# Minibinder variants against the Orientia BolA protein homolog

Target, the BolA protein homolog from Orientia: MTSIQEIQDKLSVISPEVMKINDVSPLHKGHIEYLGPKQVSHIHILIISNKFNGMTKVTRHRLINSLLKTEFQNGLHAVSIQALTPSEYTIESGS

Starting binder: QNLSLEEIELFIVVDGIYLEFVMEGGTLYIAAFPVNEPMAPAKPVEEYSGEELRFIIELIEKEKPYFDEISKNLMNQIIKEIKKFV

Co-folded model of the target and the binder:
């Protein structure tokens, strides 16, 4: 069973300065009730880490997906990812 | 957050197939592989055949109704980008 905490624990190996996970599973009525209230199937991740320095976006994305492979096999259905360095986040969050 | 189209990153599972989409440097990269197999390399969208791209669009459209508005917008942008090469 996949939970937000389990996902946070898995991604903690990246040593993120910021990690925000938004569970958007409740927007899919019927699916959420079938999967149970604790089952997370659709998430948005913002993850900011200096470990991403020197890594392409493709490489960052694949690292995150490899860490969550078991979760995708066990009911995690969709992940939208924003994986940035702190420098990149400052530029992109300029609002 | 102010994200450009170049920052689209999406990983979905549809019908036992992992689909990974990353926009980098103005190029859309796609990886598509069965969930029970090792991760396949992500490669530029232009390296896929038109038939493969139509199948990928079909998978995205199948899953899209179950997503929130932000994800639907990303999926629409991905589909639009793919259609340039179909």
């Amino acid at each position: 069973m996949t939970s937000i905490q389990e996902i946070q624990d898995k991604l903690s190996v990246i040593s993120p300065e910021v990690m925000k996970i938004n569970d958007v599973s409740p927007l899919h009525k019927g699916h959420i009730e079938y999967l149970g209230p604790k089952q997370v199937s659709h998430i948005h991740i913002l993850i900011i880490s200096n470990k991403f320095n020197g890594m392409t976006k493709v490489t960052r994305h694949r690292l995150i997906n490899s860490l969550l492979k078991t979760e995708f096999q066990n009911g995690l259905h969709a992940v939208s990812i924003q994986a940035l360095t702190p420098s990149e986040y400052t530029i992109e969050s300029g609002s | 957050q102010n994200l450009s189209l170049e920052e689209i990153e999406l990983f979905i599972v549809v019908d036992g197939i992992y689909l990974e989409f990353v926009m980098e440097g103005g190029t859309l990269y796609i990886a598509a592989f069965p969930v029970n197999e090792p991760m396949a390399p992500a490669k530029p969208v232009e390296e896929y055949s038109g038939e493969e791209l139509r199948f990928i669009i079909e998978l995205i459209e199948k899953e899209k109704p179950y997503f929130d508005e932000i994800s639907k917008n990303l999926m629409n942008q991905i589909i639009k980008e793919i259609k340039k090469f179909v």

All structures and changes in binding described here were computed, not measured.

## Histidine in place of Phe11

Predicted affinity with histidine in place of the binder's Phe11 stood level with that of the starting design, the first reference. This first-strand residue kept its backbone hydrogen bond to target Val79 and its contact with Phe72, while trading Asn65 for His61 and Ile81. Hydrogen bonds to target His77 were lost elsewhere.

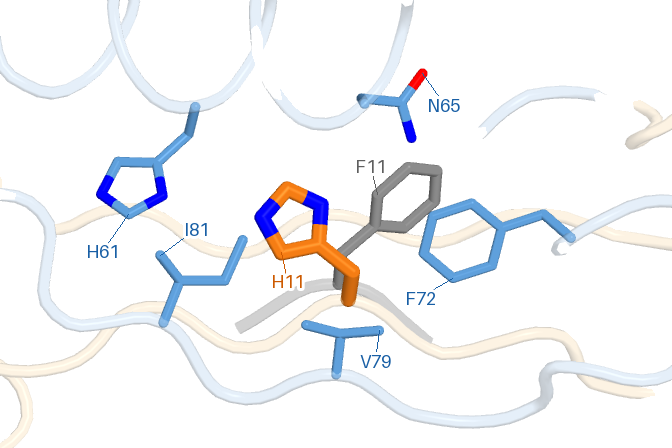
Histidine (orange) in place of binder Phe11 (gray), with target His61, Asn65, Phe72, Val79 and Ile81 in blue. The close-ups each come from a single predicted structure, whose polar contacts are dashed; the description keeps to bonds found in a majority of the models.

## Glycine in place of Glu9

With glycine in place of Glu9, modelled binding came out far stronger than for the reference. This first-strand position gave up a salt bridge to target Lys57 and contact with His61, keeping only its backbone hydrogen bond to Ile81. The lost contacts did not explain the gain, though removing the side chain may have eased crowding where the strands paired. This design became the reference.

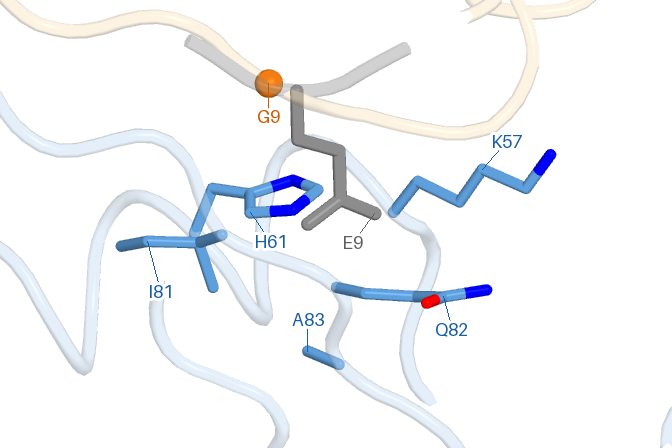
Glycine in place of Glu9, with target Lys57, His61 and Ile81.

## Aspartate in place of Glu24

Aspartate in place of Glu24, on the second strand, did essentially nothing to predicted binding. The shorter acid lost contact with target Thr56 but still hydrogen-bonded to the backbone of Lys57 and Val58. Glu24 was retained.

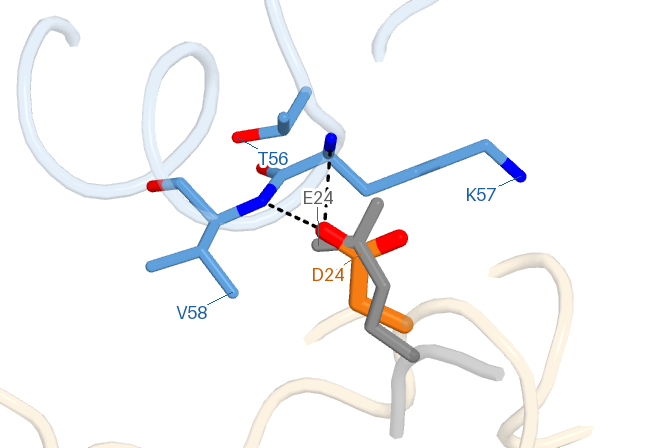
Aspartate in place of Glu24, with target Thr56, Lys57 and Val58.

## Tryptophan in place of Phe11

Computed binding strength with tryptophan in place of Phe11 seemed level with the reference. The larger ring still lay against target Asn65, Phe72 and Val79 but no longer met His61 or Ile81, so the extra bulk apparently bought nothing.

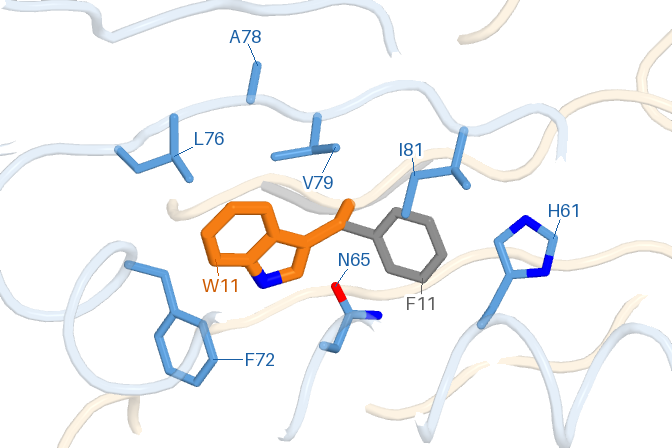
Tryptophan in place of Phe11, with target His61, Asn65, Phe72, Val79 and Ile81.

## Alanine in place of Ile8

For alanine in place of Ile8, the predicted binding verdict was favorable. Isoleucine, in the loop before the first strand, had rested against target Ser80, Ile81 and Gln82, whereas alanine only grazed the last two. Binder Leu3 gained contact with Gln82, suggesting that a smaller residue let the loop settle better. The mutation joined Gly9 in the reference.

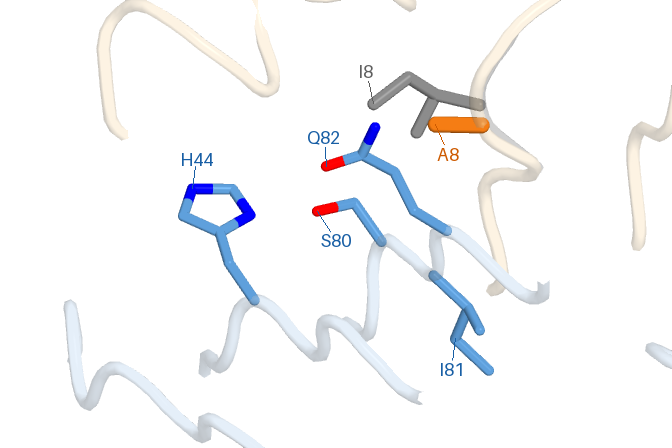
Alanine in place of Ile8, with target Ser80, Ile81 and Gln82.

## Serine in place of Ala8

Serine in place of Ala8 was evaluated for its predicted effect on binding, and the call was neutral. Like alanine, it only brushed target Ile81 and Gln82, so small size seemed to matter more than polarity. Ala8 stayed.

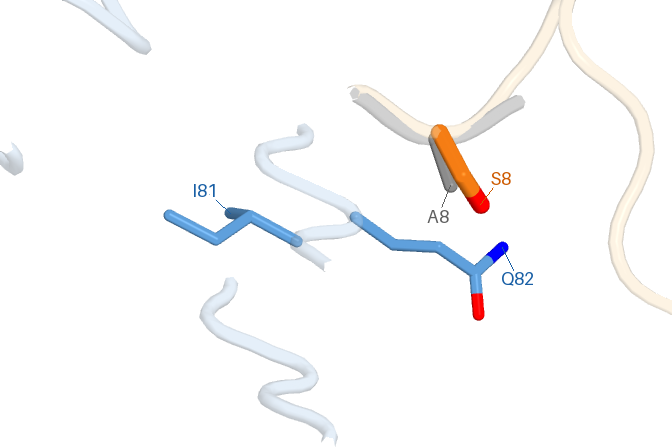
Serine in place of Ala8, with target Ile81 and Gln82.

## Tyrosine in place of Glu6

Expected affinity with tyrosine in place of Glu6 matched that of the reference. This loop residue hydrogen-bonded to target Lys57 through its backbone, which either side chain allowed.

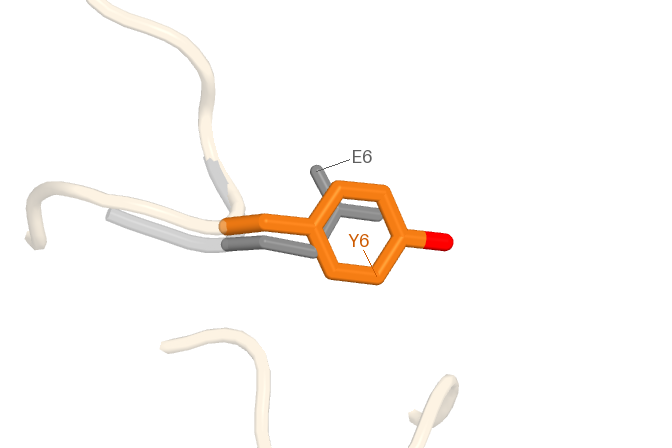
Tyrosine in place of Glu6, with no target residue near enough to draw.

## Phenylalanine in place of Glu37

With phenylalanine in place of Glu37, predicted binding came out about equal to the reference. The loop's backbone hydrogen bond to target Lys69 persisted, and the ring found no partner on the target.

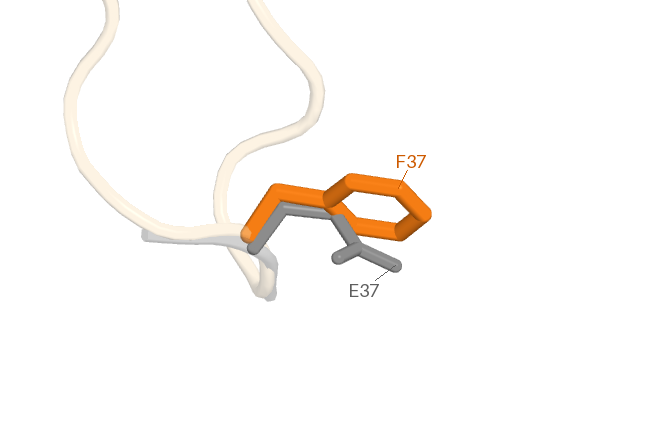
Phenylalanine in place of Glu37, with no target residue close enough to show.

## Threonine in place of Pro41

Threonine in place of Pro41 left modelled binding essentially unchanged. Both loop residues only skimmed target Arg62. That arginine gained packing with binder Glu20 and lost it with binder Ala42.

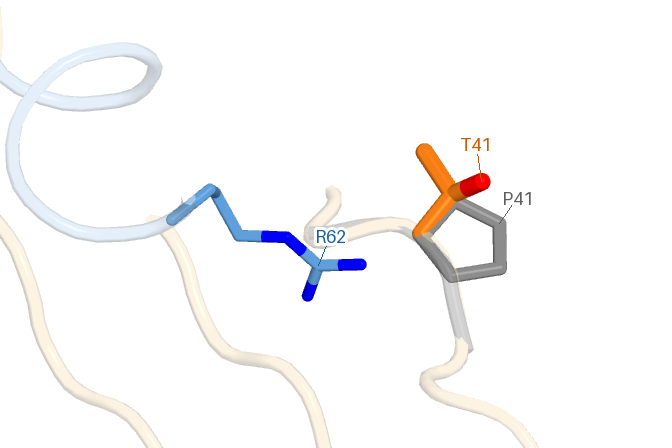
Threonine in place of Pro41, with target Arg62.

## Aspartate in place of Glu7

Predicted binding strength with aspartate in place of Glu7 seemed on a par with the reference. Shortening this loop residue still left a negative charge near target Glu92, so any repulsion probably remained.

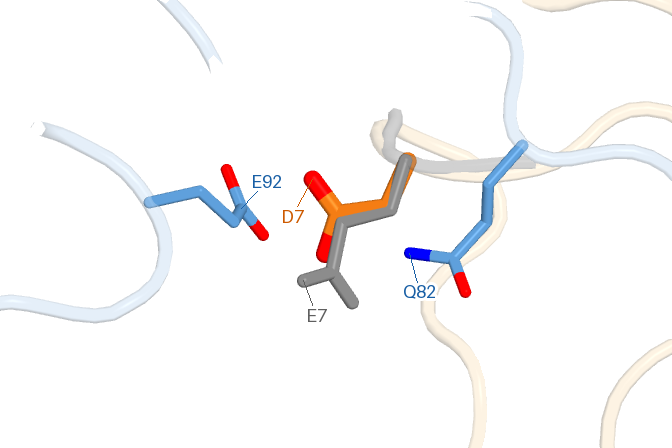
Aspartate in place of Glu7, with target Gln82 and Glu92.

## Aspartate in place of Glu24, alongside Ala8

For aspartate in place of Glu24, now in a binder carrying Ala8, the computed verdict was neutral. This time the hydrogen bonds to the backbone of target Lys57 and Val58 were lost along with the Thr56 contact. Packing against Lys57 and Val58 remained, suggesting that those bonds contributed little.

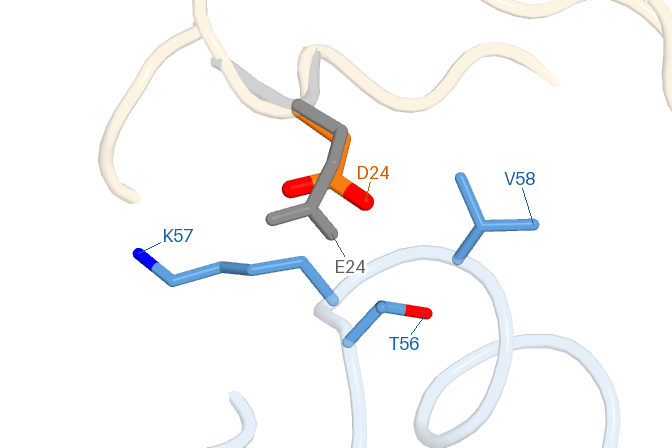
Aspartate in place of Glu24, beside target Thr56, Lys57 and Val58.

## Isoleucine in place of Phe11

Isoleucine in place of Phe11 was assessed against the reference, and the predicted effect on binding was favorable. It kept the backbone bond to target Val79 and contacts with Asn65, Phe72 and Ile81, while giving up packing against His61 and Val79. A compact, beta-branched side chain favors strand geometry and may have suited this site better than any of the rings. Ile11 was carried forward.

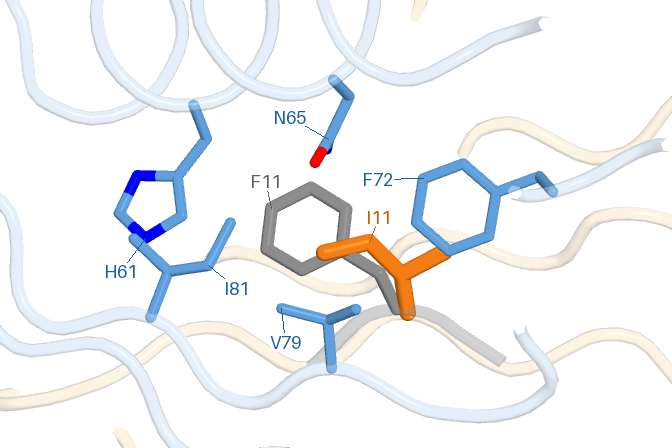
Isoleucine in place of Phe11, with target His61, Asn65, Phe72, Val79 and Ile81.

## Arginine in place of Val35

Modelled affinity with arginine in place of Val35 stood level with the new reference. This loop position held on to target Gln73 but lost its Phe72 contact and its backbone bond to Lys69. New contacts between other binder residues and target Arg62 may have compensated.

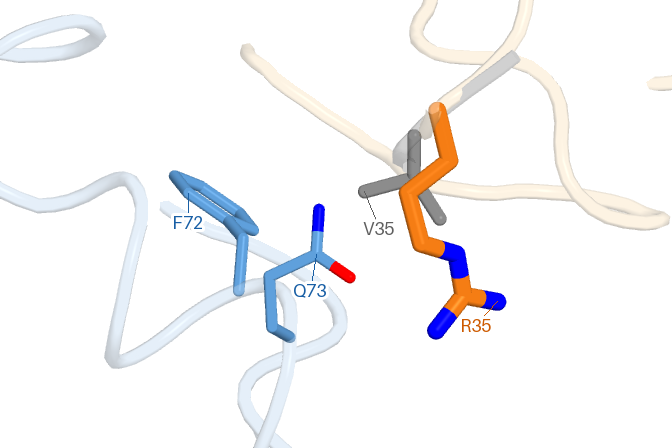
Arginine in place of Val35, with target Phe72 and Gln73.

## Leucine in place of Glu20

With leucine in place of Glu20, predicted binding came out weaker than for the reference. From the second strand, glutamate had formed a salt bridge with Arg62 and a hydrogen bond with Asn65 on the target's helix. Leucine could make neither, and its contact with target His61 was apparently a poor substitute.

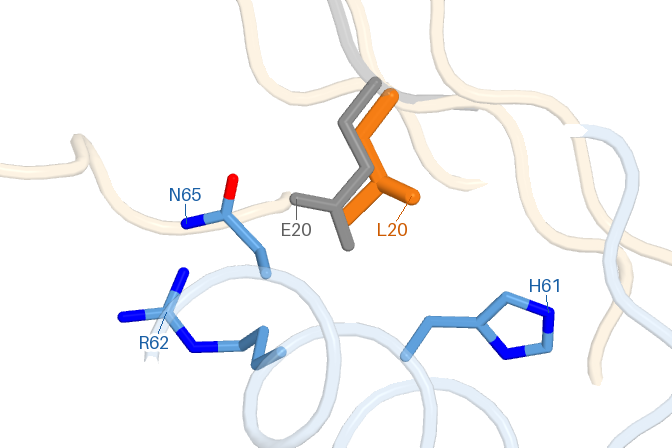
Leucine in place of Glu20, with target His61, Arg62 and Asn65.

## Glutamine in place of Glu20

Glutamine in place of Glu20 reduced computed binding relative to the reference. Though polar and similar in size, it lost both the salt bridge and the hydrogen bond, making only glancing contact with target Val58, His61, Arg62 and Asn65. This pointed to the charge as the useful feature, and Glu20 stayed.

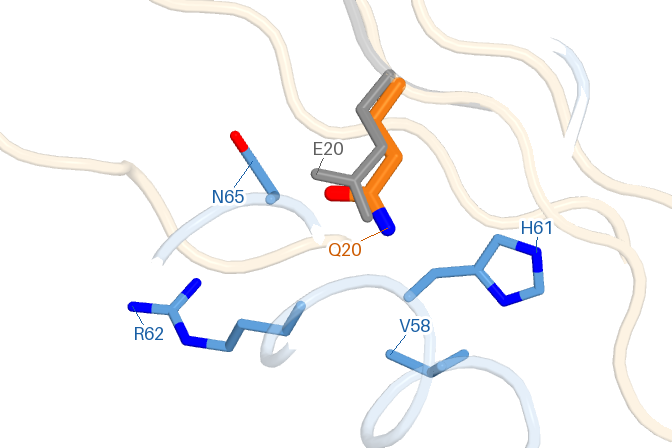
Glutamine in place of Glu20, with target Val58, His61, Arg62 and Asn65.

## Glutamate in place of Met39

Expected binding strength with glutamate in place of Met39 seemed level with the reference. The loop exchanged packing against target Asn65, Ser66 and Lys69 for a salt bridge with Arg62, apparently an even trade.

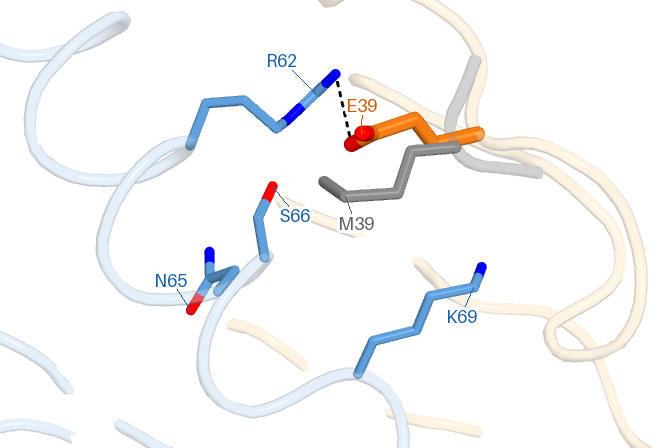
Glutamate in place of Met39, with target Arg62, Asn65, Ser66 and Lys69.

## Leucine in place of Asp68

For leucine in place of Asp68, the predicted verdict was neutral. This loop residue stayed against target Val24 but lost its hydrogen bond and packing with His44. Hydrogen bonds from binder Val13 and Glu63 to target His77 returned, possibly offsetting the loss.

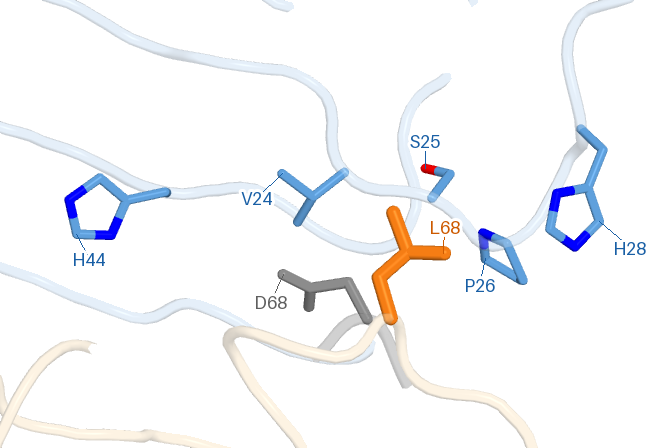
Leucine in place of Asp68, with target Val24, Pro26 and His44.

## Valine in place of Tyr18

Valine in place of Tyr18 was evaluated, and the call on predicted binding was favorable. The second-strand tyrosine had hydrogen-bonded to target Asn65 and leaned on both it and Phe72, whereas valine scarcely reached Asn65. The benefit may have been indirect: binder Glu20 gained packing with target Arg62 and a hydrogen bond to its backbone, and binder Val13 settled against target His77. This design became the reference.

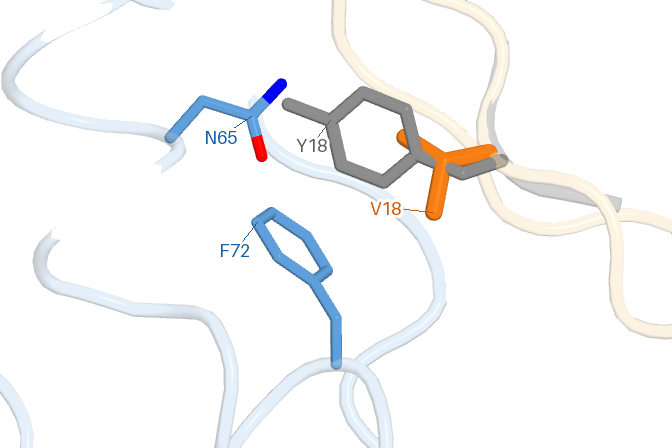
Valine in place of Tyr18, with target Asn65 and Phe72.

## Tryptophan in place of Met23

Predicted affinity with tryptophan in place of Met23 stood level with that of the reference. Either residue at this second-strand position made only marginal contact with target Lys57, and Met23 was retained.

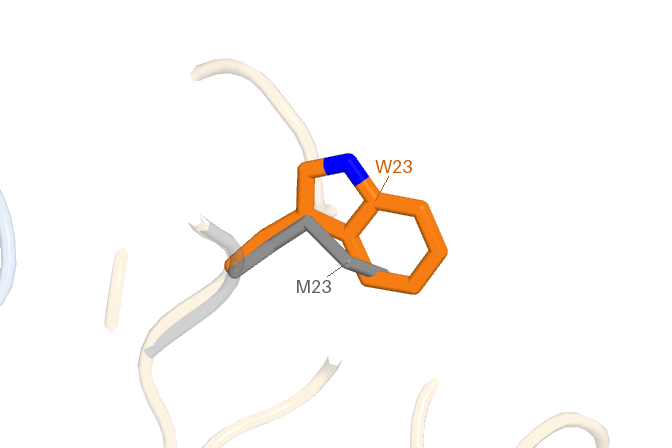
Tryptophan in place of Met23, with no target residue near enough to draw.

## The final design and what the predictions favored

The best design carried Ala8, Gly9, Ile11 and Val18, and was predicted to bind far better than the start, with a confidently modelled interface.

Final binder: QNLSLEEAGLIIVVDGIVLEFVMEGGTLYIAAFPVNEPMAPAKPVEEYSGEELRFIIELIEKEKPYFDEISKNLMNQIIKEIKKFV

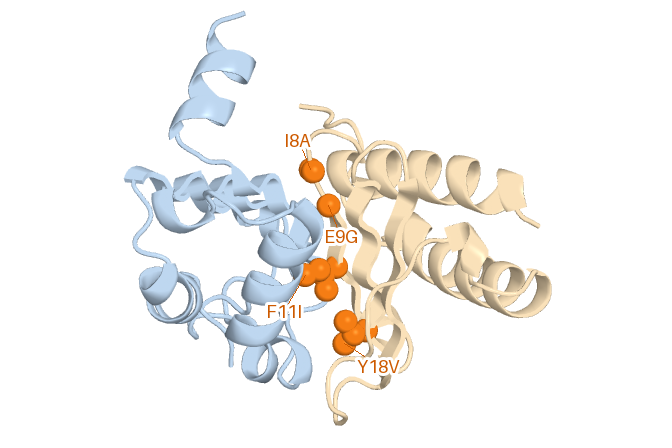
The final complex, with the target in pale blue, the binder in pale orange and side chains that differ from the start as orange spheres.

The modelled interface centered on the binder's first strand, where Gly9, Ile11 and Val13 paired backbone to backbone with target Ile81, Val79 and His77. The predictions favored little bulk at the start of this strand: glycine over glutamate at position 9, the largest gain, and alanine or serine at position 8. At position 11, facing target Phe72 and Ile81, they preferred isoleucine to an aromatic ring.

On the second strand, they favored valine over tyrosine at position 18 and a negatively charged glutamate at position 20, facing target Arg62 and Asn65. Binder positions 6 and 37, which made contact through the backbone, and the marginal positions 23 and 41 tolerated the replacements tried.

The predictions argued against neutralizing Glu20 and against the larger original side chains at binder positions 8, 9, 11 and 18. Every mutation that improved predicted binding made a side chain smaller, even at the cost of a salt bridge or hydrogen bond.